Interviewer: The starting design is a nanobody against tropinone reductase-like 3, from flowering plants.

The target sequence is MYQMHNRGRIWLTRPFRKLDVIVSNAAVNPTVATILETKEQTLDKLWDINVKAAILLLQDAAPYLQKGSSVVIISSIAAYRPPASMGMYGVTKTALLGLTKALAAEMAPNTRVNCVAPSFVPTHFAKFITGDANLRREFEAKTLLSRLGTTQDMAAATAYLASDDAAYVTRETLVVAGGMQSRL

The nanobody sequence is QVQLVESGGGPVEAGGSLRLSCAASGRTFDIPVMAWFRQAPGKEREFLSVLILVLDLASIADSVKGRFTMSRDPAKITVYLQMNGLKPEDTAVYYCAAITNDNYEYPSDPKNYLDWGQGTQVTVSS

Predicted starting complex, target first:
């Protein structure tokens, strides 16, 4: 059984008393500002949408997480390499890495908790990039795989972490970015 | 409420170089895209370059590729246009522009840019 949350996605499956939760924040228009000039209302909005909402969703799902369940949190490569002018967005995505680690420890051994960190390509920029051959070429050059990531790329990585094939994987973050630089 | 101020224009000899700056001030937290255009007298504005700030991704128009480069100062909302190998046909008013809403269609269309600087004159002598 699959559920869509207002600011994210929850995938709930119950056929054999196993429940998996995938927490994905919907893309919001990123705020471009220096951290020191970001207004309090913007700070509150970013935190509520990117961090607090994920925590509240997991609290709502927790009573249904039985032995062998899996949680996958969706962050971003911005968690490792915050873009200039989007420092607070990066901070909120970094917070999700800490959340993954803390929940993995708290929910063990019953539930595995992992994170997927995809490349940052908001959907409203996808048309902008593909609509200009030079921008497309420049974006593809930033990846080792020479292409934009797709929803299928993200879905496959998430499905692996949610599956029994990842039974010994918890407290980990999987970067899904076609080789785009993130950790260094 | 966004103010864009270009600087660095002026007279230059053919073959020379200039570095234009555009500083953004005022309400800057909603500037995801900045671009450079130019306009020669009696002509329409010509797209030169664009920078998507959130992706650190830049593109240069084919007409000036290899001669012009766009870059930025990550500590400020400031972008630069480095212009090398200048020619008399590069003489124009150079404008900085910004997208400050969610209108992300084509980077080369000036109608997508709501905020514009006053422009800086570049004059290339033979």
């Amino acid at each position: 059984m699959y559920q869509m949350h207002n600011r994210g996605r929850i995938w709930l499956t119950r056929p054999f008393r196993k429940l998996d939760v995938i927490v994905s924040n919907a893309a919001v228009n990123p705020t471009v500002a220096t951290i020191l000039e970001t207004k309090e209302q913007t700070l509150d909005k970013l935190w509520d949408i990117n961090v607090k909402a994920a925590i509240l969703l997991l609290q709502d799902a927790a009573p249904y997480l039985q032995k062998g369940s899996s949680v996958v949190i969706i962050s971003s490569i911005a968690a490792y390499r915050p873009p200039a002018s989007m420092g607070m967005y990066g901070v909120t995505k970094t917070a999700l890495l800490g959340l993954t680690k803390a929940l993995a420890a708290e929910m063990a051994p019953n539930t595995r908790v992992n994170c997927v960190a995809p490349s940052f390509v908001p959907t409203h920029f996808a048309k902008f990039i593909t609509g200009d051959a030079n921008l497309r070429r420049e974006f593809e050059a930033k990846t080792l795989l020479s292409r934009l990531g797709t929803t299928q790329d993200m879905a496959a990585a998430t499905a692996y972490l949610a599956s029994d094939d990842a039974a010994y994987v918890t407290r980990e973050t999987l970067v899904v970015a076609g080789g785009m630089q993130s950790r260094l | 409420q966004v103010q864009l101020v270009e600087s660095g224009g002026g007279p230059v000899e053919a073959g020379g170089s200039l570095r234009l700056s555009c500083a953004a001030s005022g309400r800057t937290f909603d500037i995801p895209v900045m671009a450079w255009f130019r306009q020669a007298p009696g002509k329409e504005r010509e797209f030169l370059s664009v920078l998507i700030l959130v992706l650190d991704l830049a593109s240069i128009a084919d007409s000036v590729k290899g001669r012009f480069t766009m870059s930025r100062d990550p500590a400020k909302i400031t972008v630069y246009l480095q212009m090398n190998g200048l020619k008399p046909e590069d003489t124009a008013v150079y404008y900085c522009a910004a997208i400050t809403n969610d209108n992300y269609e084509y980077p080369s269309d000036p109608k997508n840019y709501l905020d514009w600087g006053q422009g800086t004159q570049v004059t290339v002598s033979s």

How does it sit?

Designer: Every structure and binding effect here is a computed prediction, with no laboratory measurement behind it. Numbering runs sequentially along each chain, not by an antibody scheme.

The nanobody covers a hydrophobic, helical patch. Its Val33, Val50, Ile52, Ile99, Tyr104 and Pro107 surround target Phe128, while its Leu57 lies against target Leu135 and Phe139. CDR1 and part of CDR2 reach nearby target loops, and the framework hydrogen-bonds to target Asn134. This is our first baseline.

Interviewer: Would F29L, S59K and Y104N together help or hurt the interaction?

Designer: Hurt badly, the prediction says, and the mutant has no reliable placement. In the baseline, binder Phe29 touches target Thr31, Ser59 meets target Asn134 and Leu135, and Tyr104 rests on target His124, Phe125 and Phe128. Lost aromatic packing or a crowded lysine could each be responsible.

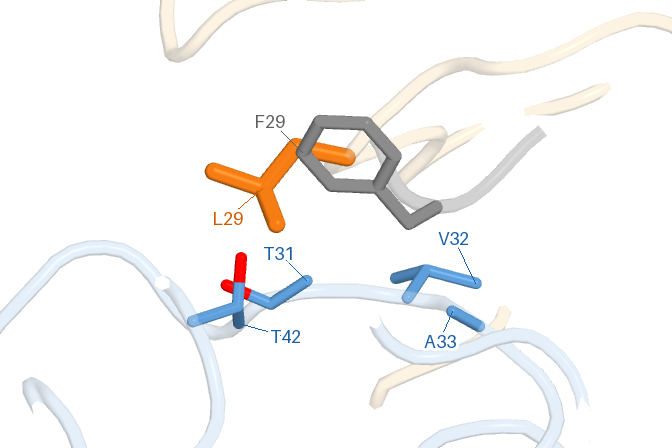
F29L overlaid on the baseline pose near target Thr31, Val32, Ala33 and Thr42, with the old side chain gray, the new one orange and target residues blue. The close-ups each come from a single predicted structure, whose polar contacts are dashed; the text follows the consensus of the predictions, so the two can differ.

Interviewer: I only have budget for mutants that improve binding. Does Y104F qualify?

Designer: It doesn't; predicted binding is about flat. Phenylalanine keeps this CDR3 position against target His124, Phe125 and Phe128, which suggests the ring does the work and the hydroxyl is dispensable. Tyrosine stays.

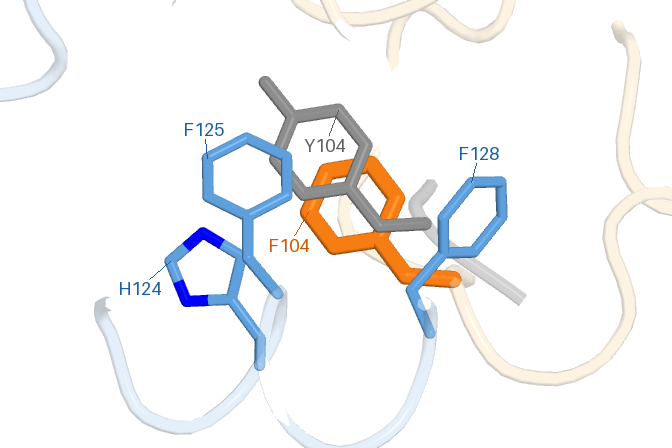
Y104F beside target His124, Phe125 and Phe128.

Interviewer: For D30E, I52G and Y104R, which direction does binding move?

Designer: Steeply downward in the model, which cannot settle on a pose. Binder Asp30 only grazes target Thr31, but Ile52 in CDR2 nestles against target Phe128, Ile129 and Leu135. Glycine probably leaves a hollow there, while arginine brings charge to an aromatic patch.

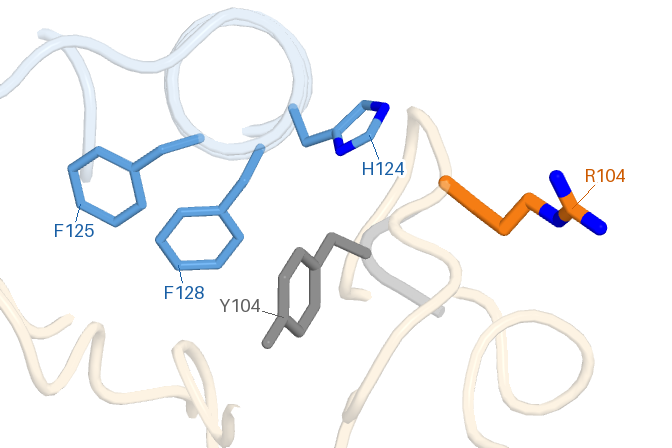
Y104R beside target His124, Phe125 and Phe128.

Interviewer: Would D30I, L57M and Y104I help or hurt?

Designer: They are predicted to hurt. Binder Ile30 gains packing against target Asn29 and Pro30, but Met57 loses target Ile129 and Ile104 loses target His124. Target Asn134 also loses its contacts with binder Ser59 and Asp62. The losses along the helical patch seem to outweigh the gain at the loop.

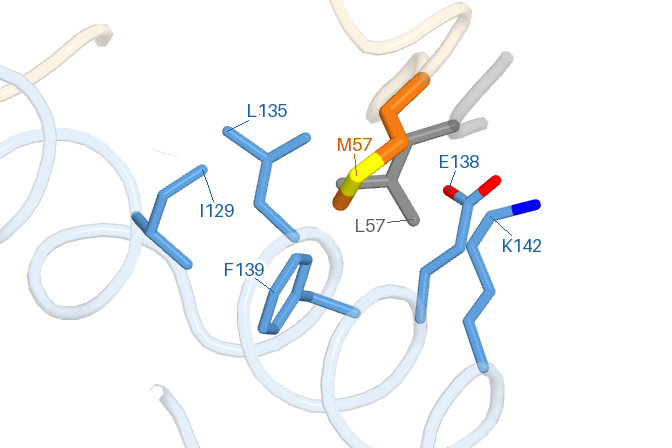
L57M among target Ile129, Leu135, Glu138, Phe139 and Lys142.

Interviewer: Does the mutant with F29E, P32K, V54A and L114D qualify for my budget?

Designer: It qualifies; predicted binding goes up, and all four edits enter the baseline. In CDR1, Glu29 still touches target Thr31, and Lys32 still touches target Phe125. The smaller Ala54 in CDR2 keeps target Pro30 and Met86 but gives up Phe120. Binder position 114 makes no lasting contact either way. These contacts don't explain the gain, and no single edit can claim it.

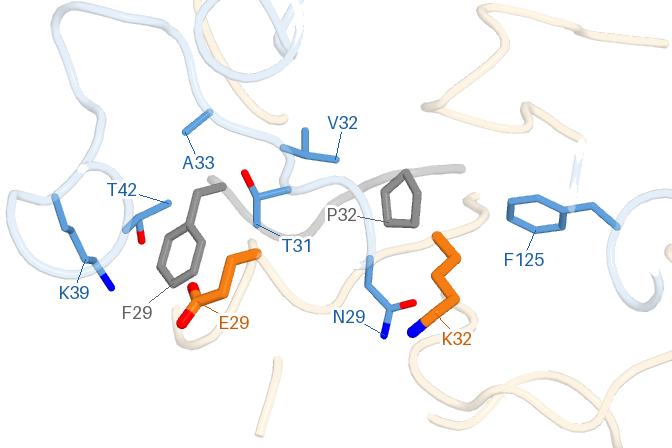
F29E and P32K near target Asn29, Thr31, Val32 and Phe125.

Interviewer: Which way does binding go with E29M, I31A, L55I and I99E?

Designer: Downward, by prediction. Binder Met29 and Ala31 only skim the target loop around Val32, and Ile55 keeps leucine's current partners, target Val121 and Phe139. Glu99 in CDR3 lets go of target Phe128, plausibly because a carboxylate suits that ring poorly. Binder Tyr104 also loses target Phe125, and hydrogen bonds to target Ser85 disappear.

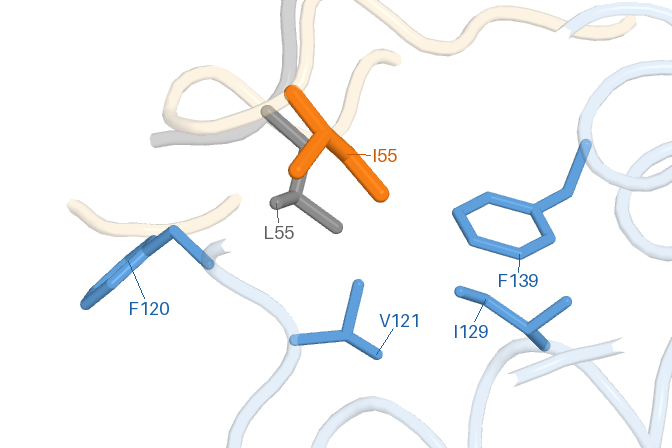
L55I near target Phe120, Val121, Ile129 and Phe139.

Interviewer: Would G26L, L55Y and P107G help or hurt?

Designer: Hurt severely in the prediction, with no trustworthy complex to inspect. Binder Gly26 hardly reaches target Lys39, so I suspect the other edits more. Tyrosine may be too bulky beside target Val121 and Phe139, and glycine removes a rigid CDR3 proline that rests on target Phe128 and Asp132.

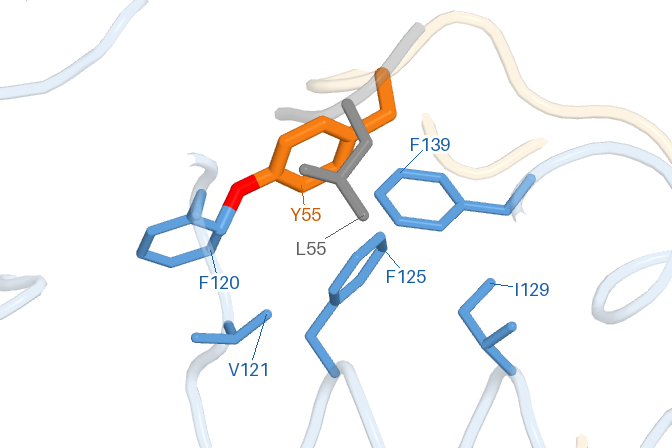
L55Y near target Phe120, Val121, Phe125, Ile129 and Phe139.

Interviewer: Does L57Y alone earn a place in the budget?

Designer: It doesn't; computed binding falls sharply and the pose becomes uncertain. Binder Leu57 fits among target Ile129, Leu135, Glu138, Phe139 and Lys142. This time the edit is isolated, and the likely reason is that a long, rigid ring with a polar tip cannot fit where leucine does.

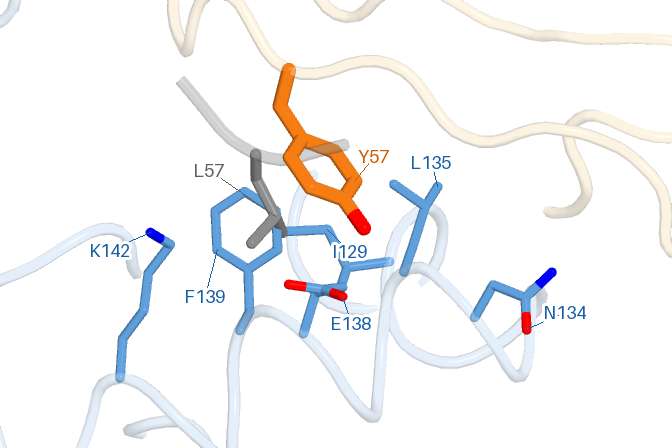
L57Y among target Ile129, Leu135, Glu138, Phe139 and Lys142.

Interviewer: For I52V, what is the direction of any change?

Designer: Essentially no change is predicted. Valine keeps target Phe125 and Phe128 but no longer reaches Ile129. A slightly shorter branched hydrophobe apparently suffices, though the baseline retains isoleucine.

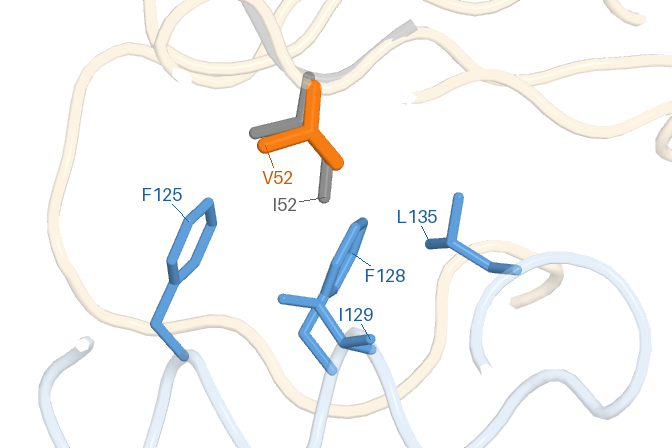
I52V beside target Phe125, Phe128, Ile129 and Leu135.

Interviewer: Would A54G, S59K and E105G help or hurt?

Designer: Hurt greatly, according to the model, which finds no convincing arrangement. The glycines remove binder Ala54's methyl from target Pro30 and Met86, and Glu105's salt bridge to target Lys127. Lysine replaces a small serine that hydrogen-bonds to target Asp132 in this baseline. S59K has now appeared in two steep declines, though never alone.

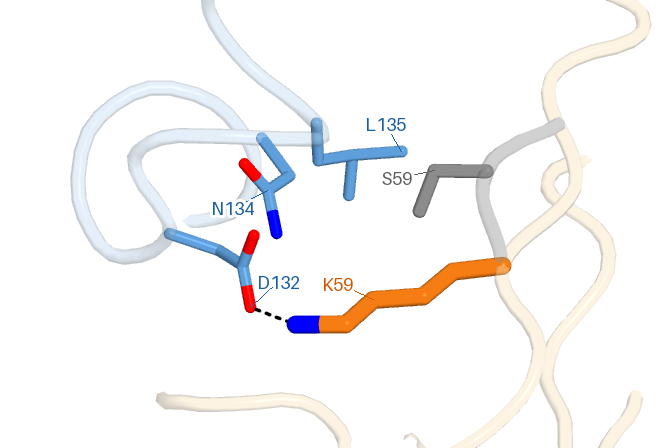
S59K near target Asp132, Asn134 and Leu135.

Interviewer: Is the combination of G26R, L55N and E105M worth my budget?

Designer: It isn't; expected binding drops a long way, and the placement is unresolved. Asparagine puts a polar amide where leucine meets target Val121 and Phe139. Methionine cannot form the salt bridge to target Lys127, and arginine might repel target Lys39. Their effects can't be separated.

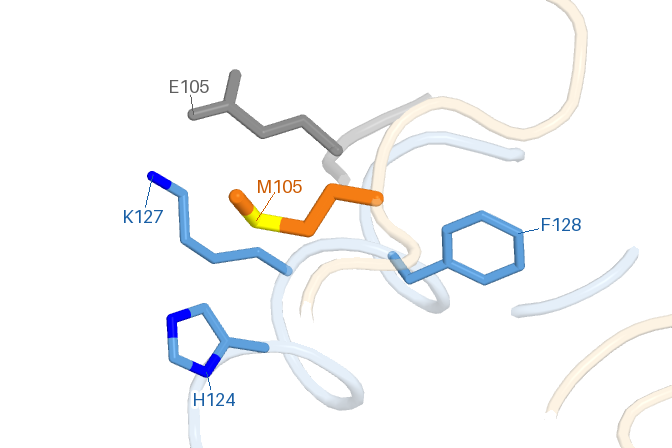
E105M overlaid on the baseline pose near target His124, Lys127 and Phe128.

Interviewer: Which direction does L53W take binding?

Designer: Upward: predicted binding improves, and Trp53 joins the baseline. Leucine at this CDR2 position touches only target Val32. Tryptophan keeps that contact, extends to target Ser85 and Met86, and hydrogen-bonds to Ser85. Its broad ring appears suited to bridging the two loops.

CDR1 also engages target Val32, with binder Thr28 and Glu29 hydrogen-bonding to its backbone and Ile31 packing against it. In exchange, binder Ser59 loses its hydrogen bond to target Asp132, and binder Arg72 and Pro74 lose theirs to target Ser85.

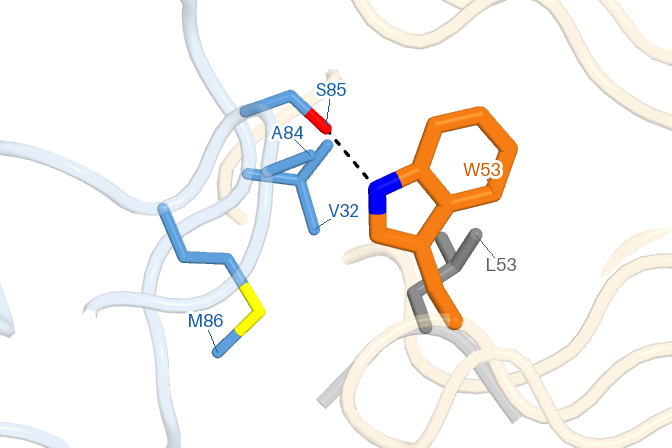
L53W beside target Val32, Ala84, Ser85 and Met86.

Interviewer: Would A58M help or hurt?

Designer: Neither, really, in the prediction, so alanine stays. Either side chain at this CDR2 position only brushes target Leu135 and Glu138, so the extra length seems to find little to grip. Elsewhere, binder Tyr104 gains a hydrogen bond to target His124, while Pro107 loses target Leu135.

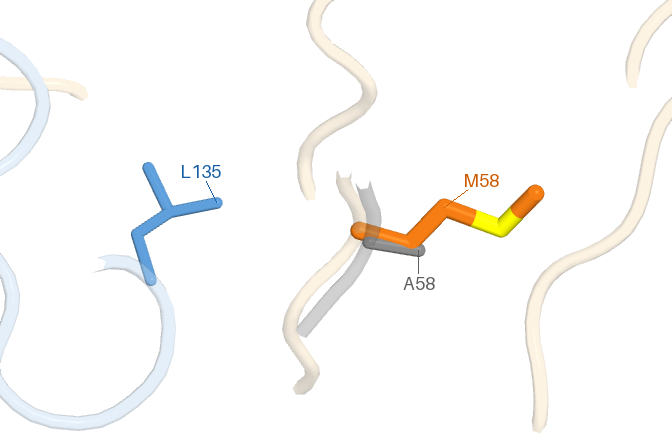
A58M near target Leu135.

Interviewer: Does S59I qualify as an improvement I should pay for?

Designer: It doesn't; modelled binding plunges, leaving no dependable pose. Binder Ser59 sits against target Asn134 and Leu135, beside the framework's hydrogen bonds to Asn134. A larger side chain may crowd that junction, which would also fit both mutants containing S59K.

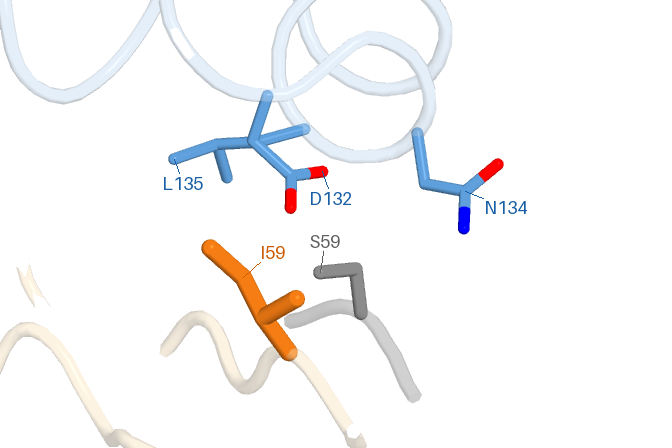
S59I near target Asp132, Asn134 and Leu135.

Interviewer: For L55S, Y104F and E105M, which way does binding move?

Designer: Far downward in the prediction, with no clear docking position. Y104F was neutral alone on an earlier baseline, and binder Glu105 now only grazes target Lys127 and Phe128. Suspicion therefore falls on L55S, which removes hydrophobic bulk from target Val121 and Phe139, although the edit isn't isolated.

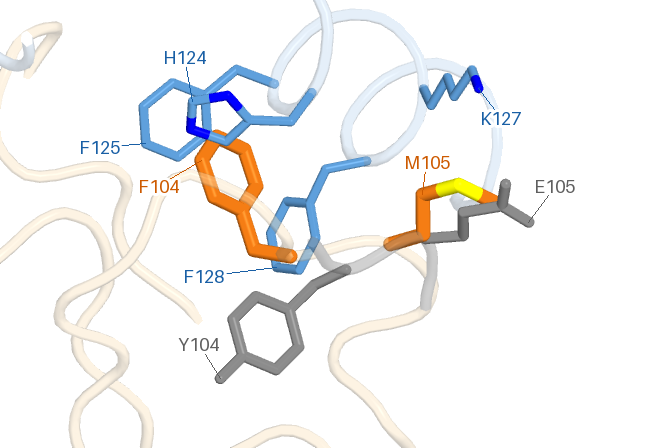
Y104F and E105M overlaid on the baseline pose near target His124, Phe125, Lys127 and Phe128.

Interviewer: Would I31L, E105R and N112G help or hurt?

Designer: Help, the model says, and all three are carried forward. Binder Leu31 lies against target Val32 as isoleucine did. In CDR3, Arg105 scarcely meets target Phe128, position 112 has no persistent contact before or after, and Pro107 loses target Leu135. The contacts leave the gain unexplained, but glutamate at 105 is evidently dispensable here.

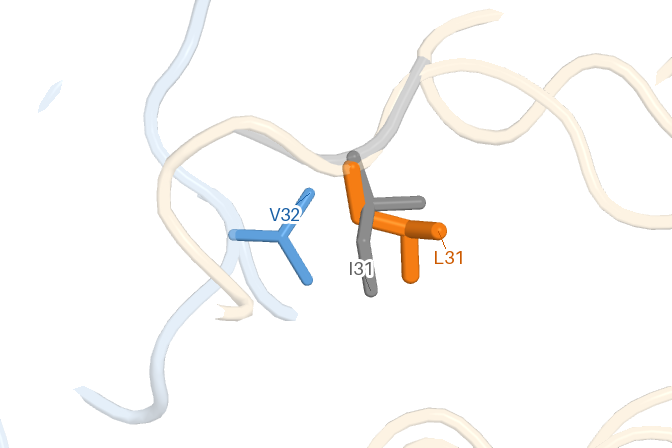
I31L beside target Val32.

Interviewer: Do L57V, R105Y and Y106I together qualify for the budget?

Designer: They don't; predicted binding is much poorer, and no credible pose emerges. Valine may underfill binder Leu57's site among target Leu135, Glu138, Phe139 and Lys142. Removing binder Tyr106's ring from target Gly131 could also matter, as could the new ring at 105.

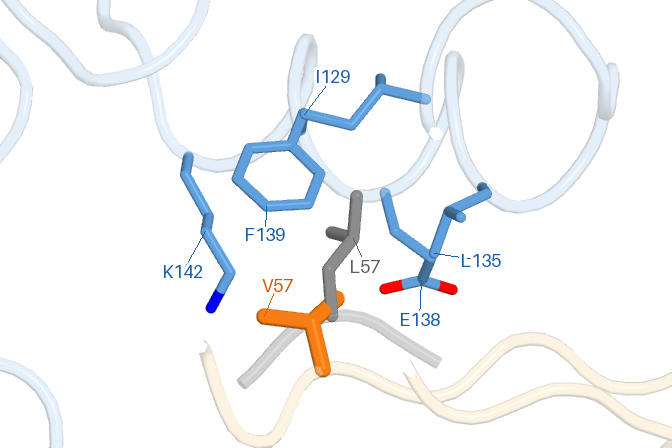
L57V among target Ile129, Leu135, Glu138, Phe139 and Lys142.

Interviewer: Which design comes out best overall?

Designer: The one carrying F29E, I31L, P32K, L53W, V54A, E105R, N112G and L114D. It is predicted to bind far better than the start, with moderate confidence in the interface.

Its sequence is QVQLVESGGGPVEAGGSLRLSCAASGRTEDLKVMAWFRQAPGKEREFLSVLIWALDLASIADSVKGRFTMSRDPAKITVYLQMNGLKPEDTAVYYCAAITNDNYRYPSDPKGYDDWGQGTQVTVSS

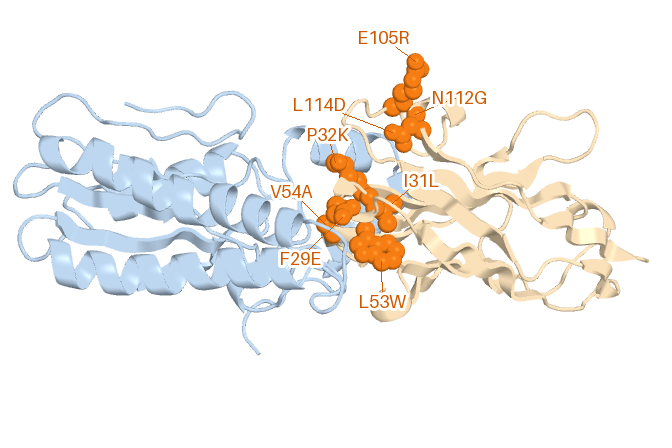
The final complex, with the target pale blue, the binder pale orange and side chains that differ from the start as orange spheres.

Interviewer: So what does this target want from a binder?

Designer: The predictions favor hydrophobic cover around target Phe125, Phe128 and Leu135, supplied by binder Val33, Val50, Ile99 and Pro107, with isoleucine or valine at 52 and tyrosine or phenylalanine at 104. Beside target Phe139 they favor leucines at binder positions 55 and 57. Next to target Asn134 they favor the small Ser59, with hydrogen bonds from binder Asp62 and the Ile60 backbone.

At the target loops, they favor tryptophan at binder position 53, the only edit to bring a gain alone. It spans target Val32, Ser85 and Met86, while CDR1 hydrogen-bonds to the Val32 backbone.

The clearest things to avoid in the binder are tyrosine at 57 and isoleucine at 59. Less certainly, because those edits came in groups, the predictions disfavor polar residues at 55, charge at 99, loss of the ring at 104, and glycine at 52 or 107.